Side-chain swaps in a minibinder against a nucleotidyltransferase domain

Our target is a nucleotidyltransferase domain-containing protein from Candidatus Saccharibacteria.

Here is its sequence: MNTRVEQIIKKVKLQYQNIDTILLFGSALLPDWTEQSDVDIFLIDDSLNDSRSETIIDGITVEFQQDSFDNIFKDIQSEYEKLLNRNVSTMIGTSRIISSKSSEKLTKLINSAKLTLSSIPVYSEQDVKMWKYSIADYLSKLEKDIITGDNIAFYLHANYVLQNALEMSLALNGAYMPQPKYLGKLLVEKDPELFEIWNQYLEADSLTQKITILNRLEER

And here is the starting minibinder: MTEQEAIRDLIAAGERLAYQQAKYRNVSDREIYRFLKYLAHAAKGSEELREALRRLGFTLEDFERLSEAELVRRFKENAERGWRER

This is the structural model for those sequences.
């Protein structure tokens, strides 16, 4: 852990010594952290309500997330059952413990977050219908954009087609949205057809060819 | 899935999106718009879904009149306003 991050943590511990639990999460845990990055702190205490704030400590931005144990647990449970989003579970499940007065409560919270992070996405028939509807809707706008010659609109709508296809693919293949640098590798493994369609789209020489390629996404 | 199960699931999806937006402000514009557009489509054939749409602060006419950005912005504001008042 970076020496400047350690010094900030010492100041945060002293300032918030009356708070039940203090967690460090985010980029400050990573070896590539820089002084232009934030230090992300989660304050947990039954007396707290959901709030976000930030301050500057030693020239570094420190962002505070705060909430109660019960609220965080409810959010993790919601993430477990439904959406592709794992934001709260990521914050809690990948955190480092700075201090805690309630080790049993905290252990339950972390274990729930880690279980949720290891689970597959939960989706319904309605989610699939919504993805397919959106793909079809944006595809129909591409045809109009070609007719009107509106290239900027074309590329924006095409991006929405691909993003909806990506989200549906991840859900159907039991995967969460990765960091961008891992996306290509994941698609080669989990959805090689989408990977190929996407590359063919990027390489195509005309808007007409691009829409022909993207129309395959509605057929899947 | 029965029509009633589909209606309940869609209403529940809207409540989950509003809760996530209100609490974490982390629901993507695409997810919001995709949901709203599909709800409006389904609501053309269901009074129960038209009422659900109204509870979210929308009418079917809004989808003819407002841009995607305006629909998304209104959804976020309504969800966040409710959170601050609790």
């Amino acid at each position: 852990m970076n020496t400047r991050v350690e010094q900030i943590i010492k100041k945060v511990k002293l300032q918030y010594q009356n708070i039940d639990t203090i967690l460090l999460f985010g980029s400050a845990l990573l070896p590539d952290w820089t002084e232009q990055s934030d230090v992300d702190i989660f304050l947990i205490d039954d007396s707290l309500n959901d709030s976000r704030s930030e301050t500057i400590i030693d020239g570094i931005t420190v962002e505070f997330q705060q909430d109660s144990f019960d609220n965080i647990f409810k959010d993790i449970q919601s993430e477990y059952e439904k959406l592709l989003n794992r934001n709260v579970s990521t914050m809690i499940g990948t955190s480092r413990i700075i201090s805690s007065k309630s080790s049993e409560k905290l252990t339950k919270l972390i274990n729930s977050a880690k279980l949720t992070l290891s689970s597959i996405p939960v989706y319904s028939e309605q989610d699939v219908k919504m993805w397919k509807y959106s793909i079809a809707d944006y595809l129909s706008k591409l045809e109009k954009d070609i007719i009107t010659g509106d290239n900027i609109a074309f590329y924006l709508h095409a991006n929405y087609v691909l993003q909806n296809a990506l989200e549906m693919s991840l859900a159907l293949n039991g995967a969460y949205m990765p960091q961008p640098k891992y996306l290509g590798k994941l698609l080669v493994e989990k959805d090689p057809e989408l990977f190929e369609i996407w590359n063919q789209y990027l390489e195509a020489d005309s808007l007409t060819q691009k829409i022909t390629i993207l129309n395959r996404l509605e057929e899947r | 899935m029965t029509e009633q199960e589909a209606i309940r699931d869609l209403i529940a999806a809207g409540e989950r999106l509003a809760y996530q937006q209100a609490k974490y402000r982390n629901v993507s514009d695409r997810e919001i718009y995709r949901f709203l557009k599909y709800l409006a489509h389904a609501a053309k054939g269901s009074e129960e879904l038209r009422e659900a749409l109204r509870r979210l602060g929308f009418t079917l006419e809004d989808f003819e009149r407002l841009s995607e950005a305006e629909l998304v912005r209104r959804f976020k504001e309504n969800a966040e306003r409710g959170w601050r008042e609790r």

Every structure and outcome that follows is computed, and none has been measured at the bench.

We begin with R34→L, in the binder's second helix, and it ranks far worse than the start. The arginine lies against target M130, W131 and S134, hydrogen-bonds to N164 and forms a salt bridge with E167. With leucine, the binder cannot be placed reliably at all. Leucine can imitate arginine's greasy stem but lacks its reach and charged tip, which probably explains the loss. The start remains our incumbent, the best design so far.

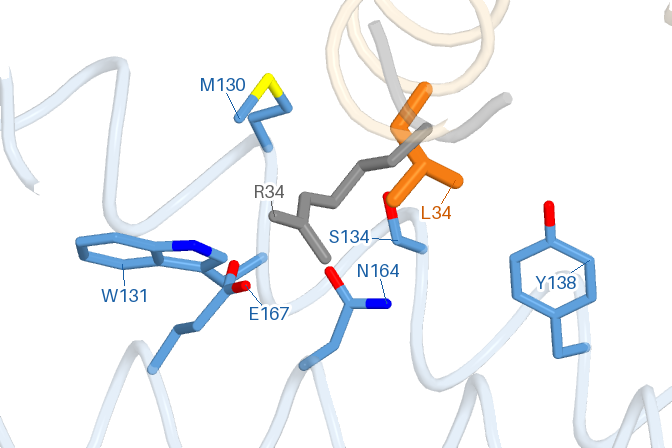
R34→L is shown with the old side chain in gray, the new one in orange, and target M130, W131, S134, Y138, N164 and E167 in blue. Throughout, dashed lines are the polar contacts of just the one model drawn; the description keeps to bonds found in a majority of the models.

Now take Y19→H + K23→R, both in the first helix. This variant is predicted to bind better. Neither position holds a steady contact before or after, so the contacts offer no direct explanation. Elsewhere, binder K37 settles against target D137 and is no longer near the positive charge of target K141, which may help. Both swaps go into the new incumbent.

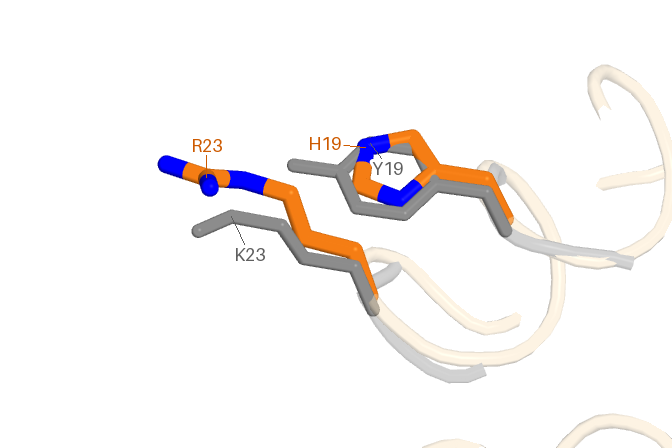
Y19→H + K23→R is shown with the old binder laid onto the new pose and no target residue near enough to draw.

With R16→N + R34→Y, in the first and second helices, the design ranks far worse than the incumbent. Binder R16 has no stable contact to lose, whereas R34 has its links to target N164 and E167, and the variant finds no dependable pose. That makes position 34 the likelier cause, although the swaps come together.

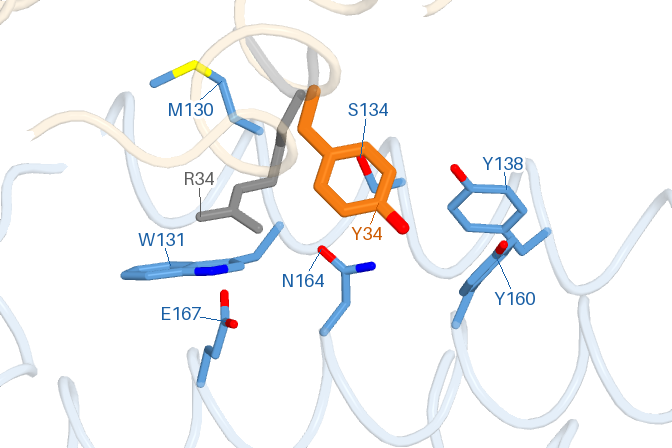
R34→Y is laid onto the earlier pose, among target M130, W131, N164 and E167.

What about R34→N alone? It is predicted to bind worse. Asparagine hydrogen-bonds to target N164 and Y138, but gives up the E167 salt bridge and the packing on M130, W131 and S134. Binder Y38 gains a hydrogen bond to target Q126, while binder K37 stops packing against target D137. A short polar side chain seems to do only part of arginine's job.

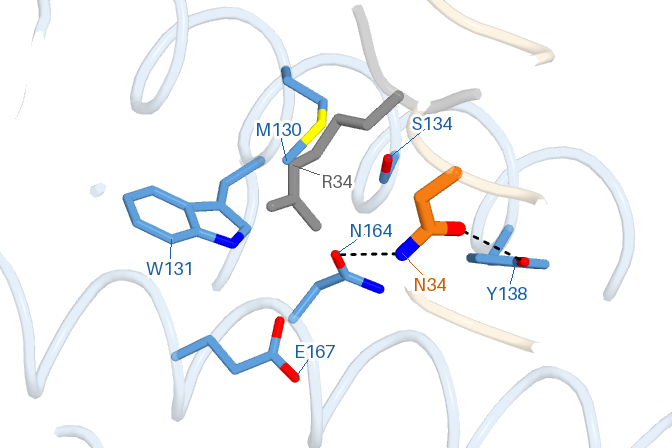
R34→N appears with target M130, W131, S134, Y138, N164 and E167.

Next comes Q20→Y + R34→Y, which ranks far worse. Binder Q20, in the first helix, only grazes target E81, and after the swaps the pose is too uncertain to read. Both variants with tyrosine at 34 fare alike, suggesting that a rigid, neutral ring cannot replace a flexible cation reaching for target E167.

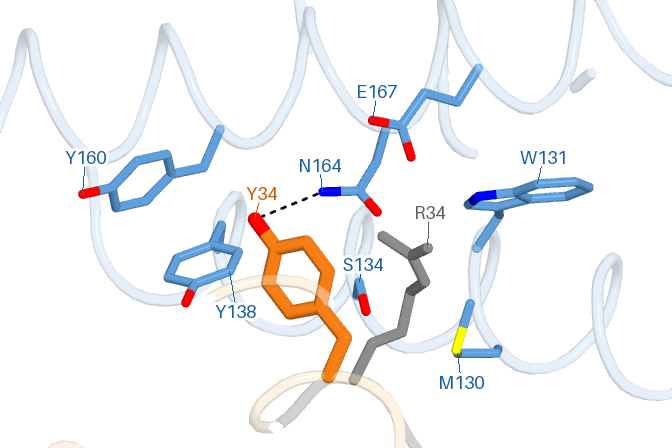
R34→Y is drawn beside target M130, W131, Y160, N164 and E167.

In the second helix, Y33→F + F35→H is predicted to bind worse. Position 33 still just brushes target Y138, position 35 still rests on target M130, and binder Q20 even gains a hydrogen bond to target S78. These contacts don't account for the drop. Perhaps the more polar histidine is a poorer partner for methionine, but we cannot separate the swaps.

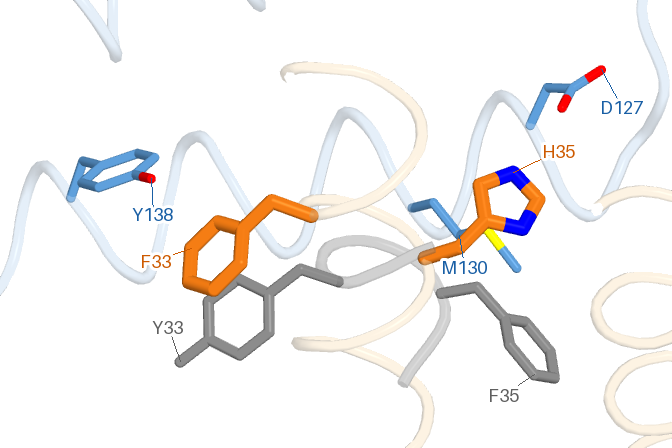
Y33→F + F35→H is seen with target D127, M130 and Y138.

Moving to the loop between those helices, N26→W ranks worse. The asparagine hydrogen-bonds to target S78, while tryptophan merely skims S78 and K82. We appear to trade a polar bond for a large ring with nowhere to bury itself.

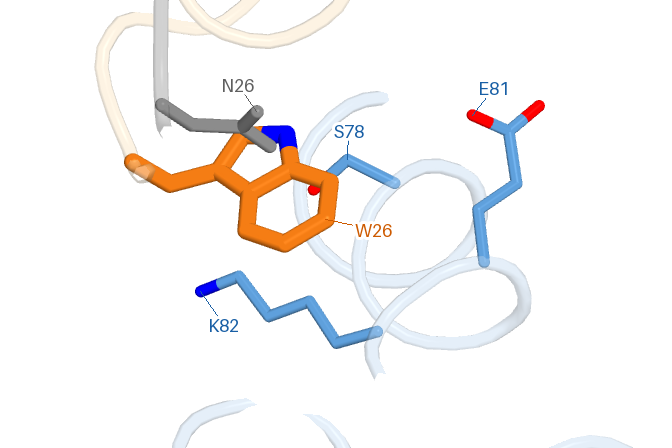
N26→W is shown beside target S78, E81 and K82.

Back in the second helix, H41→L is predicted to bind far worse. The histidine lies against target Y133, and with leucine no trustworthy pose emerges. Because this swap comes alone, we can say that this modest-looking position matters, possibly because a flat ring suits the tyrosine better than a branched chain does.

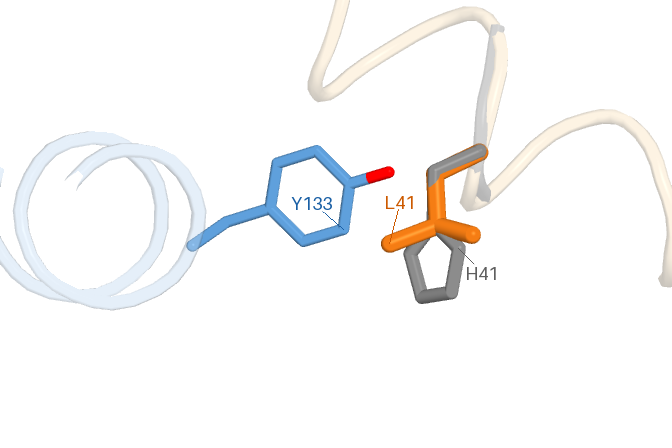
H41→L is laid onto the earlier pose next to target Y133.

Consider A13→M + R23→K + R30→L, spanning the first two helices. It ranks better, and the binder shifts on the target. Where alanine hardly reaches target M130, M13 packs against it. Position 23, back to lysine, goes from no steady contact to lying along target D50, making a backbone hydrogen bond with R52 and forming salt bridges with D67 and D75. At position 30, leucine gives up arginine's salt bridge to target E167, keeps the packing on Q163 and adds Y138 and Y160, whose rings plausibly favor a nonpolar neighbor.

Binder H19 and Y24 also gain hydrogen bonds to target D75, and binder R16 meets target K82, while binder Y24 and N26 let go of target S78. No single swap gets the credit. Notice that the same lysine has no steady contact in the start, so its new role seems to depend on the shifted pose. All three swaps carry forward.

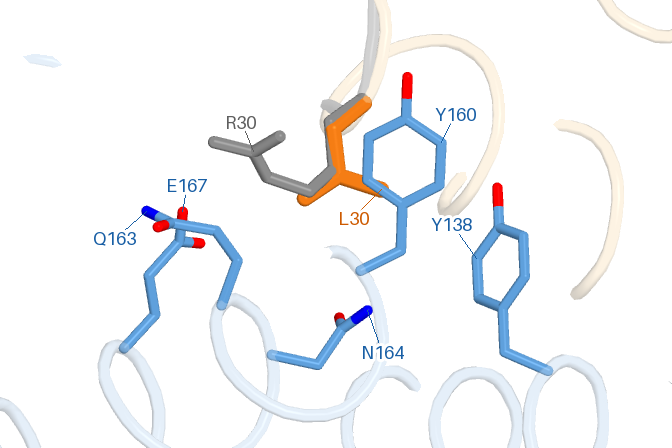
R30→L is shown with target Y138, Y160, Q163, N164 and E167, the old binder laid onto the new pose.

On this incumbent, L10→Y + Y38→F is predicted to bind worse. In the first helix, Y10 turns a glancing touch on target Q126 into packing and a hydrogen bond. In the second, F38 keeps the tyrosine's contacts with target K129, M130 and Y133. Polar contacts appear elsewhere too, although binder R16 leaves target K82. The cause is unclear, and added contacts evidently don't guarantee a better rank.

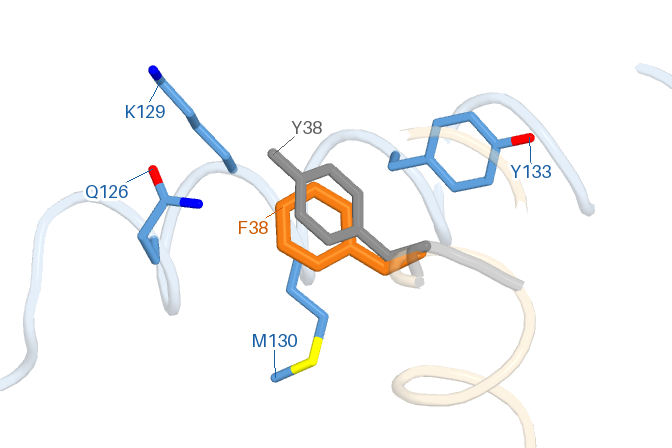
Y38→F appears with target Q126, K129, M130 and Y133.

The single swap F35→Y ranks better and joins the incumbent. In the shifted pose, phenylalanine only just reaches target M130, while tyrosine rests against it. No new hydrogen bond appears, so the gain may come from a snugger fit between ring and methionine.

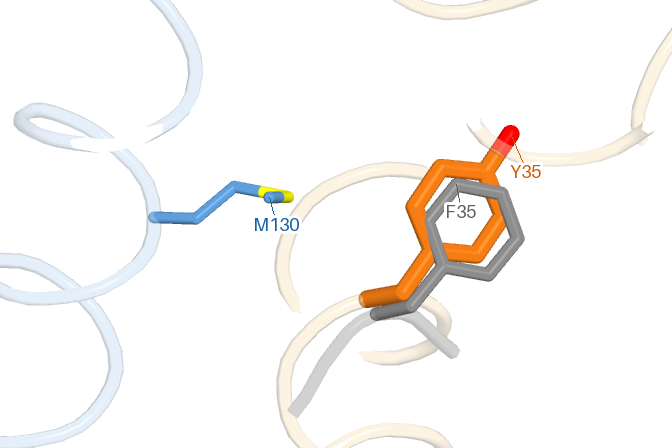
F35→Y is drawn with target M130.

Then we have Q20→M + Y33→L, which is predicted to bind better. Methionine keeps glutamine's contact with target L83 and adds D75, and its nonpolar chain is plausibly a better match for that leucine. Position 33 loosens, from packing on target Y138 to lightly touching Y138 and Y160. Binder A6 gains a backbone hydrogen bond with target Q126 and binder L30 meets target N164, though binder D9 loses its hold on target S124 and Q126, and binder K37 again nears target K141. The gain belongs to the pair, and both are kept.

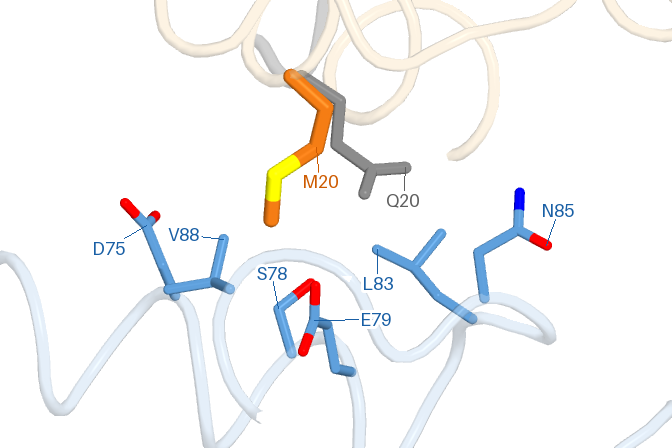
Q20→M is shown among target D75, S78, E79, L83, N85 and V88.

With K23→H, the design ranks worse. Histidine stays against target D50 but loses the salt bridges to D67 and D75 and the backbone hydrogen bonds with R52 and Q65. Binder M20 also comes away from target D75 and L83. Short and mostly neutral, histidine seems poorly suited to this acidic patch.

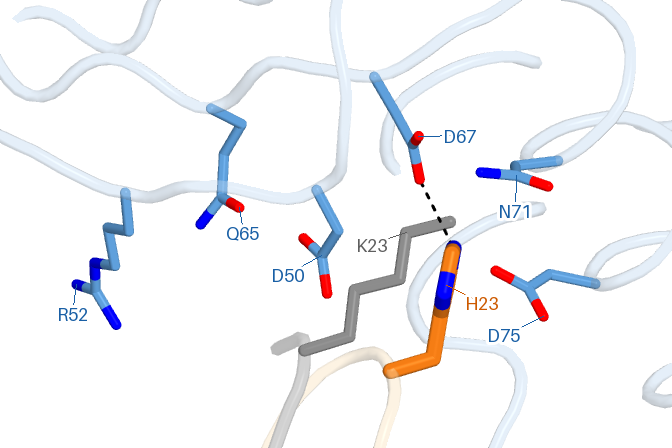
K23→H is seen with target D50, R52, Q65, D67, N71 and D75.

The variant A6→E + K23→L + R86→N is predicted to bind worse. Early in the first helix, E6 keeps the backbone bond with target Q126 and adds a salt bridge to K129. But L23 loses the lysine's whole network and only grazes target K74, while N86, at the binder's tail, drops a salt bridge to target D50. The pose moves, and binder H19 and M20 lose contacts with target D75. Removing positive charge from this acidic region is a likely cause.

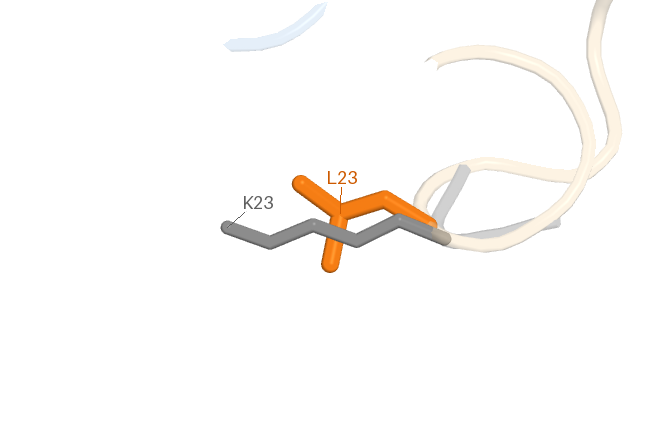
K23→L is shown with the old binder laid onto the new pose and no target residue within drawing range.

For D9→E + W83→R, in the first and fifth helices, the rank is about the same, so the incumbent stays. The longer E9 firms up faint contacts with target S124 and Q126 but approaches the negative D127. Binder W83 covers target D50, S51 and R52 and hydrogen-bonds to D50, whereas arginine packs and forms a salt bridge with D50 but sits near the positive R52. Gains and costs may simply cancel.

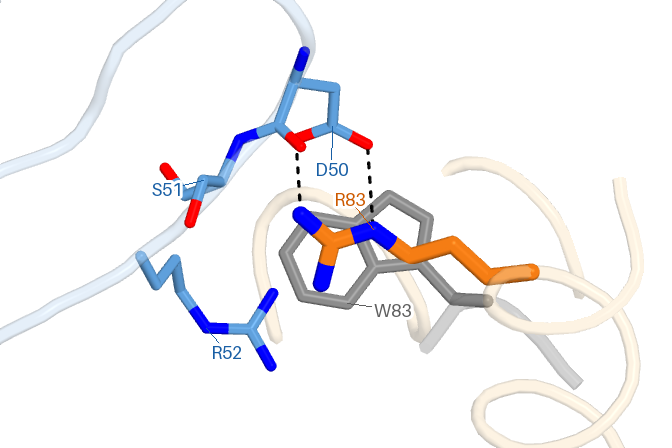
W83→R appears beside target D50, S51 and R52.

Now take A22→L + Y35→D + Y38→A, across the first two helices. It ranks far worse, and no reliable pose remains. In the incumbent, A22 makes a backbone hydrogen bond with target R52, Y35 rests on target M130, and Y38 spans target Q126, K129, M130 and Y133. Removing both rings and putting a charge beside the methionine probably undoes that patch, though added bulk at 22 could contribute.

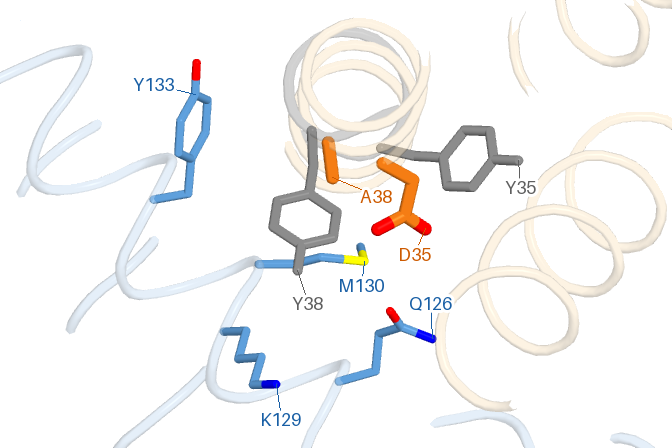
Y35→D + Y38→A is laid onto the earlier pose with target Q126, K129, M130 and Y133.

The best design overall is therefore the incumbent carrying A13→M + Y19→H + Q20→M + R30→L + Y33→L + F35→Y, with lysine back at 23. It is predicted to bind far better than the start.

Here is its sequence: MTEQEAIRDLIAMGERLAHMQAKYRNVSDLEILRYLKYLAHAAKGSEELREALRRLGFTLEDFERLSEAELVRRFKENAERGWRER

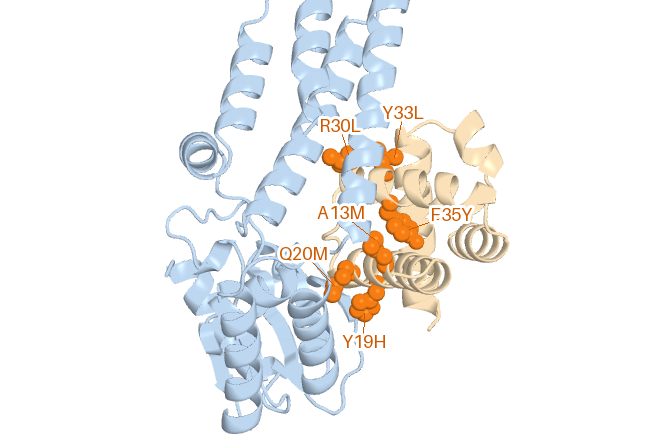
The whole final complex has the target in pale blue, the binder in pale orange, and the side chains that differ from the start as orange spheres.

So what does this target want? On the binder's second helix, the predictions favor arginine at 34, lying along target M130 and W131 and reaching N164 and E167. They favor rings nearby, with tyrosines at 35 and 38 around target M130 and histidine at 41 against target Y133. On the first helix, in the final pose, they favor lysine at 23 facing target D67 and D75. Methionines at 13 and 20, histidine at 19 and leucines at 30 and 33 also belong to the favored design, though each is supported only in combination.

The predictions argue against shorter or uncharged replacements at binder positions 23 and 34, leucine at 41, tryptophan at 26, and stripping the rings from 35 and 38. They favor keeping long positive side chains on the target's acidic patches, and nonpolar or aromatic ones against its exposed methionine and tyrosines.